Side-chain swaps in a minibinder against a Bacillaceae dUTP diphosphatase

This site on a Bacillaceae dUTP diphosphatase posed a mixed chemical problem: aromatic and aliphatic side chains lay among many acidic ones, across both helices and loops. A binder had to cover the greasy parts without stranding charged groups away from water or a partner. The structures and binding effects described here were all computed rather than measured, so they may be mistaken.

Target sequence: MNLPKLFESQKVLRDHIAESCKDIDELVEERILALYVEVGELANETRCFKYWSQKPPSNKKKILEEYVDGLHFVIELGLDFGHEDCEYWGEDPSPQKIVDHFLELYRRIEAISLFVKLEKAVELPSYEHLLTGFINLGKGLGFTWDQIEQAYLEKNEINHKRQESGY

Starting binder, 79 residues: MRRRRRRRRRRRRSRRRRRILFKLFDAIERALVIVAQLYYVVRNSGDDDDEEFEELLKEILKVLLRAKYEVYREIRRER

Predicted starting complex, target first:
């Protein structure tokens, strides 16, 4: 698992955006809110909680696109906290439904939000806890790390080109 | 034969221990969130009568942080 490659790619994009957004390093809580939103959008594509509906989940490509949108903010938070040297813990051997993954993620994001509010810093174990949970959700959705990495890097290249062109 | 059964038992114990470690980390982090919120409220109250309670909350935070790092080290070791 090549996490350093994702952080390196993200830092290039972040530095580029910083040229037009001087206050970008102060927007940690905005990135936390964006992560909340992206996790909800991902849940919507899976439709895992929509027991009242007969519609199937979105196709795997669409789900992966929303997944990497959320992963973008997880990696951004790692840059915010200075944890580029983080490690993935591996899969939790406990059986978990997809809904359980989402509910656990929200609790982990809430912990991050509180530590930012109270301490303006998040310690490495808490960041790794969030990151591990997000990666384990991706694996639970049926994606390999190679699929996730490729989709992430492709999305970052698209975002970089949009930034260069002014959108 | 007995070596193969001992290897299977060790793998089962390792999975069980790893499951326990993940649950412990999660529970300790939730406790930290609650106690940190209490500490923040008491510290920001400005009431000198709360100084002993503030110190108690600090000690609880220290113990919980120590426990969190112990569990974290075990999770990292068993990867």
């Amino acid at each position: 698992m090549n996490l350093p490659k994702l952080f390196e790619s993200q830092k290039v994009l972040r530095d580029h955006i910083a040229e037009s957004c001087k206050d970008i390093d102060e927007l940690v809580e905005e990135r936390i809110l964006a992560l909340y939103v992206e996790v909800g959008e991902l849940a919507n594509e899976t439709r895992c909680f929509k027991y009242w509906s007969q519609k199937p989940p979105s196709n795997k490509k669409k789900i992966l696109e929303e997944y990497v949108d959320g992963l973008h903010f997880v990696i951004e938070l790692g840059l915010d906290f200075g944890h580029e040297d983080c490690e993935y813990w591996g899969e939790d051997p406990s059986p978990q439904k997809i809904v359980d993954h989402f509910l656990e993620l929200y609790r982990r994001i809430e912990a991050i939000s509180l530590f930012v509010k109270l301490e303006k810093a998040v310690e490495l174990p808490s960041y790794e806890h969030l990151l591990t949970g997000f990666i384990n959700l991706g694996k639970g959705l049926g994606f390999t790390w190679d699929q996730i990495e490729q989709a992430y890097l492709e999305k970052n290249e698209i975002n970089h080109k949009r930034q260069e062109s002014g959108y | 034969m007995r070596r193969r059964r001992r290897r299977r038992r060790r793998r089962r114990r390792s999975r069980r221990r790893r499951r326990i470690l993940f649950k412990l980390f999660d529970a300790i982090e939730r406790a930290l969130v609650i106690v940190a919120q209490l500490y923040y409220v008491v510290r920001n109250s400005g009431d000198d009568d709360d100084e002993e309670f503030e110190e108690l909350l600090k000690e609880i935070l220290k113990v919980l942080l120590r426990a969190k790092y112990e569990v974290y080290r075990e999770i990292r070791r068993e990867r």

Each design was made from the best one so far, called the reference. Swaps always refer to the binder, and the partners of a swapped residue belong to the target.

The first design was R79M, in the binder's terminal loop. R79 lay against target E87 and W89, with a salt bridge to E87 and a hydrogen bond to the Y88 backbone. Predicted binding hardly changed, and the swap was not kept. Methionine still touched E87 and W89, suggesting that the polar bonds at this chain end added little.

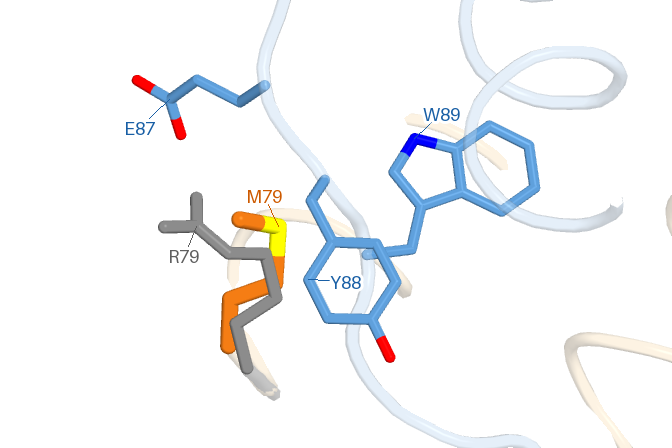
R79M beside target E87, Y88 and W89, with the old side chain gray, the new one orange and target residues blue. The close-ups each come from a single predicted structure, whose polar contacts are dashed; only those that persist from model to model count as bonds in the text.

Next came R18L with R76L. In helix 1, R18 hydrogen-bonded to the target's W89 backbone and touched P93, while R76 in helix 2 formed salt bridges with E87 and E128. The pair was predicted to diminish binding and was dropped. L18 kept only the P93 contact, and L76 merely grazed E87 and W89. Losing the polar bonds probably hurt, though neither swap could be singled out.

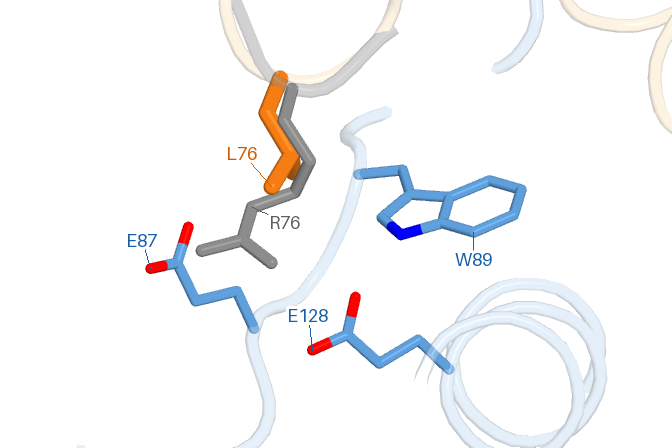
R76L with target E87, W89 and E128.

Q37K replaced a helix 1 glutamine that rested on target L114. The predicted effect was neutral, so Q37 stayed. Lysine kept that contact and added a salt bridge to target E110, but binder E29 and V33 lost touch with target F115, which may have cancelled any gain.

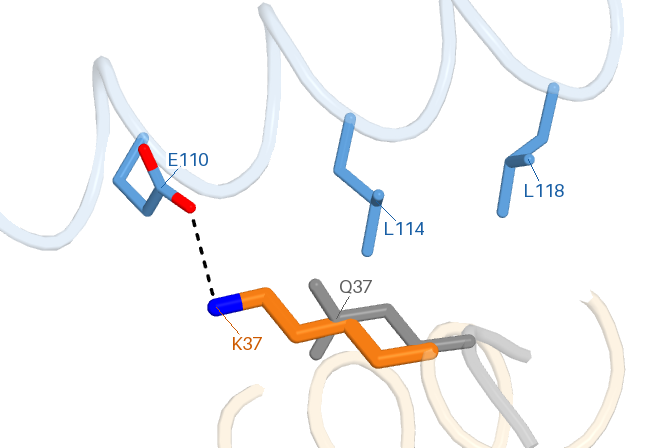
Q37K near target E110, L114 and L118.

K68Y changed a helix 2 lysine that hydrogen-bonded to target S126. This swap was predicted to boost binding, and the design became the reference. Tyrosine lay against E123 and P125 and bonded to both the side chain and backbone of S126. The ring likely helped by adding a broad packing surface while preserving a polar link. Elsewhere, binder Y40 gained a hydrogen bond to target E119.

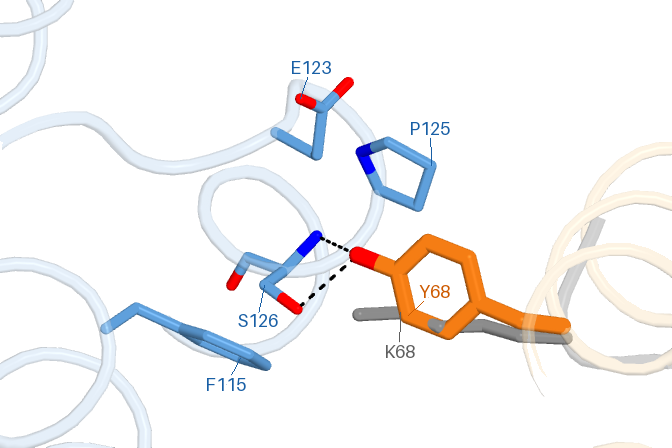
K68Y among target F115, E123, P125 and S126.

With Y68 in place, D26E and Q37L were combined in helix 1. D26 touched target H129 and sat near the like charge of E104, and Q37 touched L114. The complex was predicted to be about as stable as before, and neither swap was retained. E26 reached a salt bridge with R107, while L37 shifted to L118. Binder Y40 lost its hold on target E119, possibly offsetting the better charge pairing.

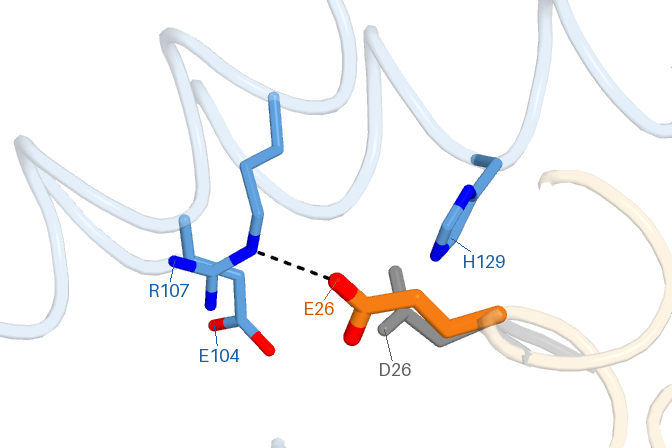
D26E with target E104, R107 and H129.

R19K and F22I altered the stretch of helix 1 facing a target loop, where R19 skimmed P93 and S94 and F22 pressed against W89 and D92. This design was predicted to bind more weakly and was set aside. K19 made contact with P93, but I22 lost W89 and only brushed D92 and P93. The shorter, branched side chain probably could not fill the ring's space.

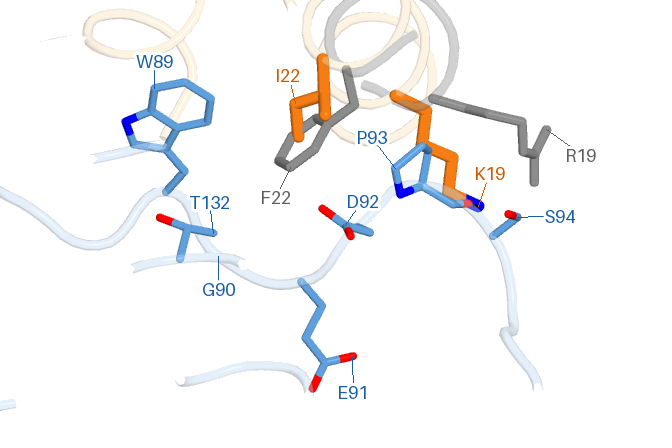
F22I and R19K beside target W89, D92, P93 and S94.

Y40R in helix 1 came with Y72M in helix 2. Y40 touched target L118 and hydrogen-bonded to E119, while Y72 covered W89, P125 and E128 and bonded to the last of these. Predicted binding stayed level, and both tyrosines remained. R40 bonded to the L118 backbone, and M72 settled against W89, L124 and P125. These contacts may have made up for the lost hydroxyl bonds.

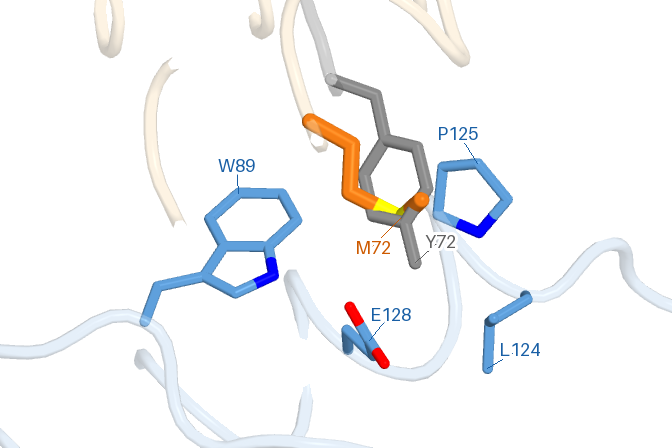
Y72M against target W89, L124, P125 and E128.

F22I was then paired with Y69D. F22 met target W89 and D92, and Y69 in helix 2 rested on P125 with a hydrogen bond to E123. Together the swaps were predicted to destabilize the complex, so the reference stood. I22 scarcely reached W89, and D69 had no lasting contact. Both removed aromatic surface, and aspartate probably suited the neighborhood of acidic E123 poorly.

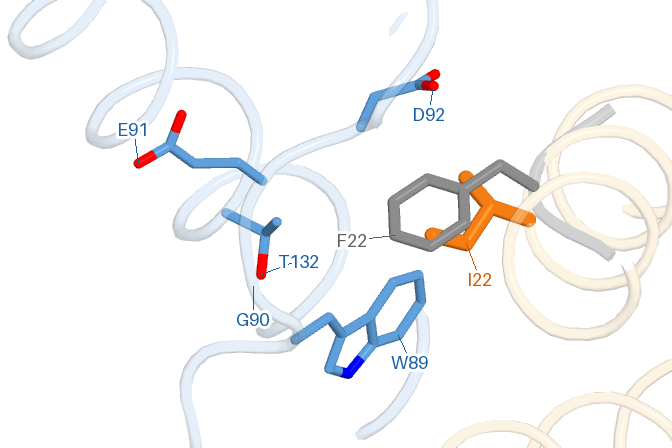
F22I with target W89, G90, E91, D92 and T132.

I34Y put a ring at a helix 1 position with no consistent target contact. Binding was predicted to diminish, and I34 stayed. Y34 reached target L114, and binder D26 and R30 gained salt bridges, but binder Q37 lost target L114 and binder V33 lost target A111. The bulky newcomer may have disturbed its neighbors' fit.

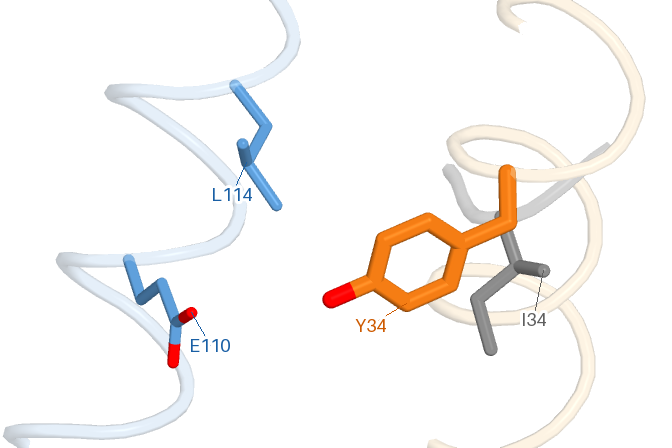
I34Y beside target E110 and L114.

Another design combined F22Q and L32F in helix 1, where F22 contacted target W89 and D92, and L32 contacted F115. It was predicted to bind far more weakly and was discarded. Q22 still touched W89 and F32 still touched F115, although binder R18 and R79 lost their links to target W89. A polar amide may have replaced the ring poorly, or F32 may have crowded its site, but the contacts did not fully explain so large a drop.

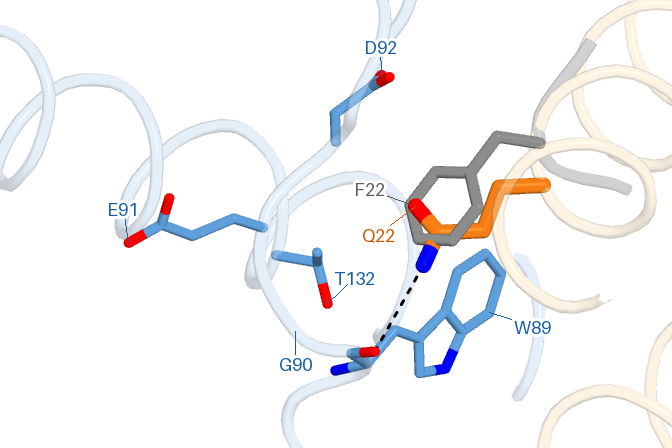
F22Q near target W89, G90, E91, D92 and T132.

F25L, made alone, changed a helix 1 ring that spanned target W89, P125 and H129. The swap was predicted to destabilize the complex and was not kept. Leucine held W89 and H129 but missed P125, and binder E29 lost its hydrogen bond to target S126. The ring's reach apparently supported both packing and the polar contact beside it.

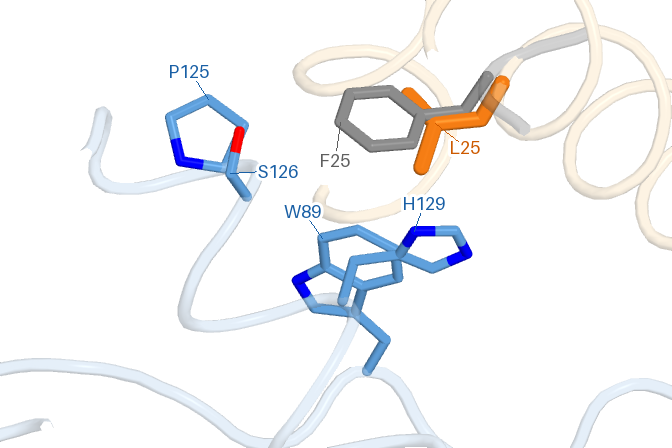
F25L among target W89, P125, S126 and H129.

R30D and Y68H followed. R30 in helix 1 sat near the positive target R107, while Y68 lay across E123 and P125 and bonded to S126. The prediction was for weaker binding, leaving the reference unchanged. D30 formed a salt bridge with R107, but H68 made only glancing contact with P125 and S126. Losing the tyrosine's interactions plausibly outweighed the improved charge match.

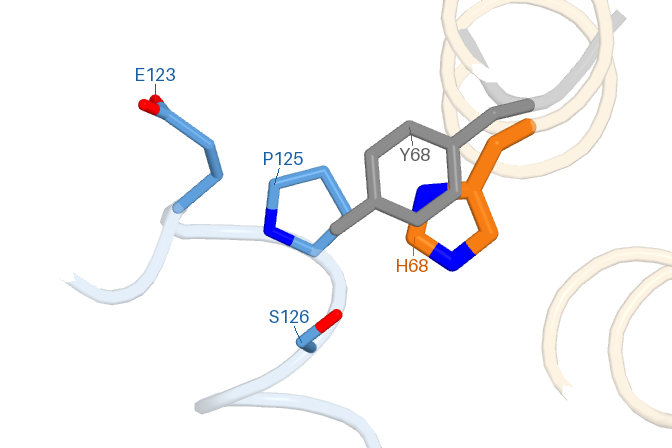
Y68H with target E123, P125 and S126.

R19Y was tried together with F25L. R19 lightly touched target P93 and S94, and F25 bridged W89, P125 and H129. The combination was predicted to diminish binding and was dropped. Y19 sat more fully on P93 and S94, but L25 again missed P125, and binder E29 again lost its bond to target S126. The extra loop contact evidently did not repay the cost of F25L.

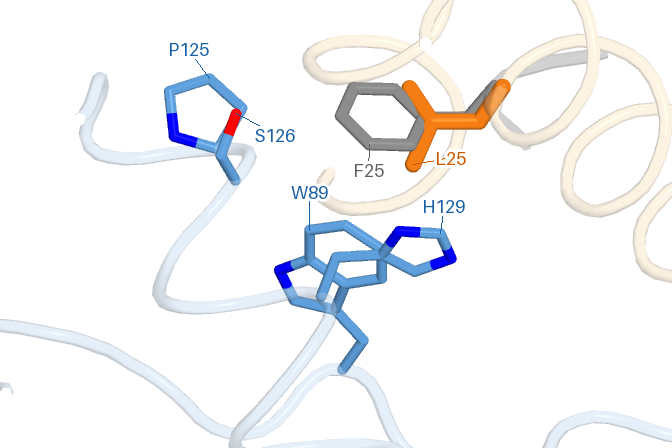
F25L beside target W89, P125, S126 and H129.

A36L and L65R changed both helices. A36 only just reached target L118, and L65 had no persistent partner. These swaps were predicted to stabilize the complex, and both joined Y68 in the new reference. L36 nestled against F115 and E119, while R65 formed a salt bridge with E119. Filling spare room and pairing an acid were both plausible gains, but their shares were not separated.

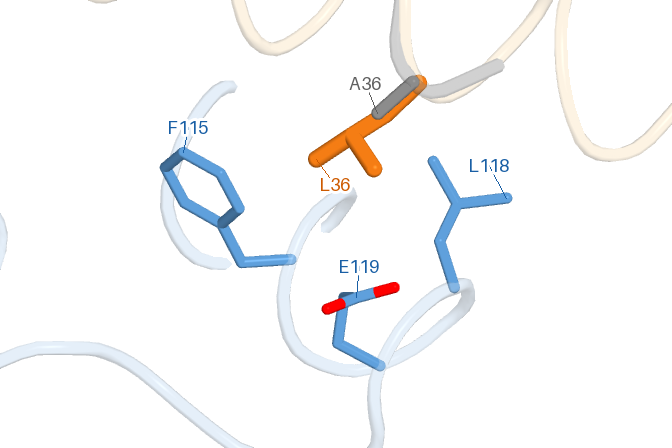
A36L with target F115, L118 and E119.

On that background came R3L and Y40H. R3, early in helix 1, made no regular target contact, while Y40 touched L118 and bonded to E119. No clear change in binding was predicted, and neither swap was adopted. L3 found no partner either, and H40 touched L118 and bonded to its backbone. As with arginine earlier, one hydrogen bond seemed to substitute for another.

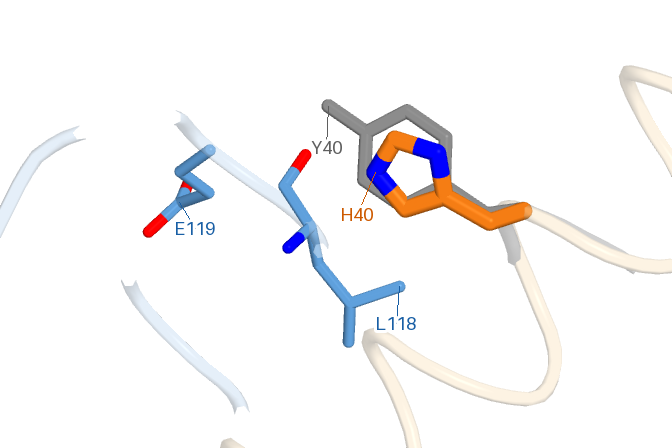
Y40H near target L118 and E119.

D26E was then made alone, lengthening the acid that touched target H129 and lay near E104. Predicted stability was essentially unchanged, so D26 stayed. E26 kept H129 and again paired with R107, while binder V33 and Q37 lost target A111 and L114, respectively. The salt bridge may have been worth no more than the packing given up.

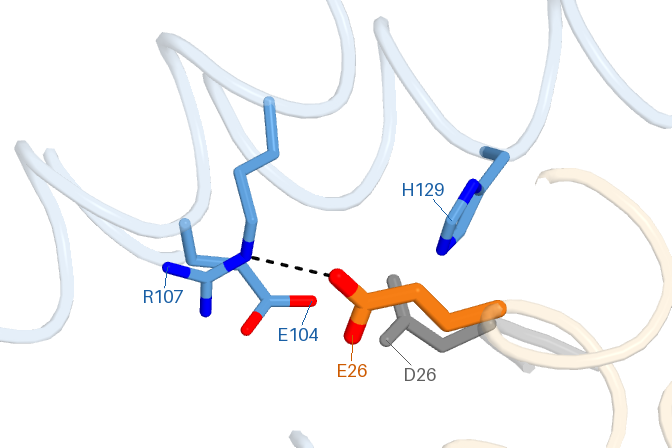
D26E beside target E104, R107 and H129.

R19K was combined with Y69W. In this reference R19 touched target S94, and Y69 rested on P125 and bonded to E123. The design was predicted to bind about as tightly, and was not carried forward. K19 kept S94, while W69 lay against E123 and P125 without the hydrogen bond. A broader ring perhaps compensated for the missing hydroxyl.

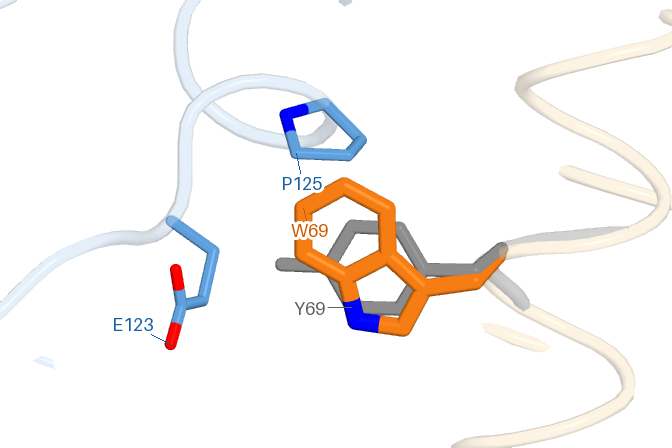
Y69W against target E123 and P125.

F25W and L36F enlarged helix 1 side chains: F25 touched target W89, P125 and H129, and L36 touched F115 and E119. The pair was predicted to destabilize the complex greatly and was rejected. W25 kept its partners and added a hydrogen bond to H129, while F36 added L118, so the contacts did not explain the loss. Crowding was possible, but could not be assigned to either swap.

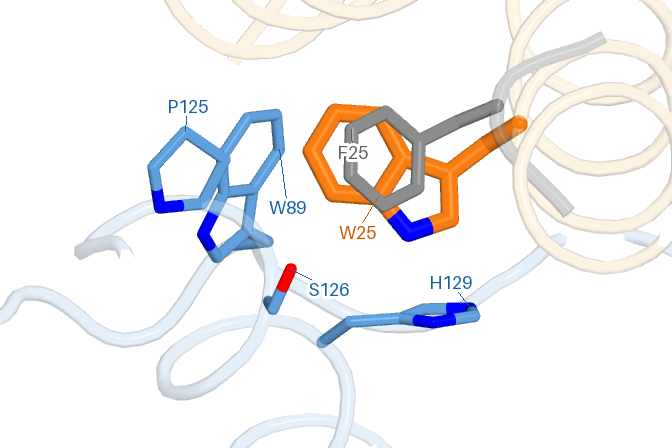
F25W among target W89, P125, S126 and H129.

The best design overall carried K68Y, A36L and L65R. It was predicted to bind far more tightly than the start, with a confidently modelled interface.

Final sequence: MRRRRRRRRRRRRSRRRRRILFKLFDAIERALVIVLQLYYVVRNSGDDDDEEFEELLKEILKVLRRAYYEVYREIRRER

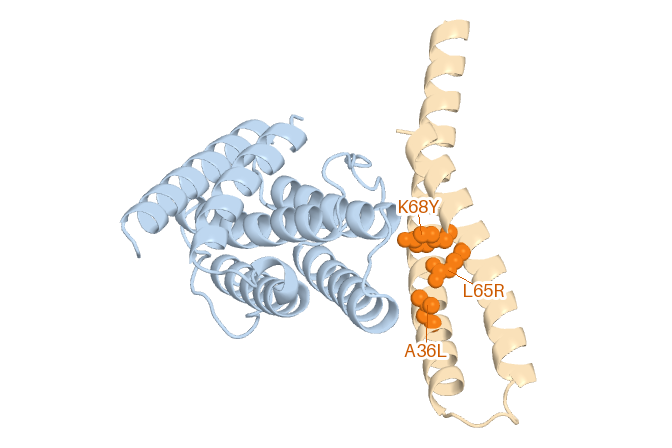
The whole final complex, with the target pale blue, the binder pale orange and the side chains changed by A36L, L65R and K68Y as orange spheres.

For this target, the predictions favored aromatic cover over its W89 and P125. That meant phenylalanine at binder position 25 and probably 22, and tyrosine at 68, which also bonded to target S126. Binder positions 69 and 72 appeared to accept other large, mostly nonpolar side chains. Along the target's A111, L114, F115 and L118 patch, the favored binder used aliphatic L32, V33 and L36. Polar contacts completed the interface: binder E29 with target S126 and H129, binder R18 with the target's W89 backbone, and binder R65 and R76 with the target acids E119, E87 and E128.

The predictions argued against shrinking binder F25 or placing tyrosine at 34. With less certainty, because the swaps came in pairs, they also disfavored smaller residues at 22 and 68, an acid at 69, leucines at 18 and 76, and bulkier aromatics at 25, 32 and 36. Binder positions 26, 37, 40 and 79 tolerated the changes tried, but new salt bridges to target R107 or E110 came with no net predicted gain, so preserving the existing packing looked like the higher priority.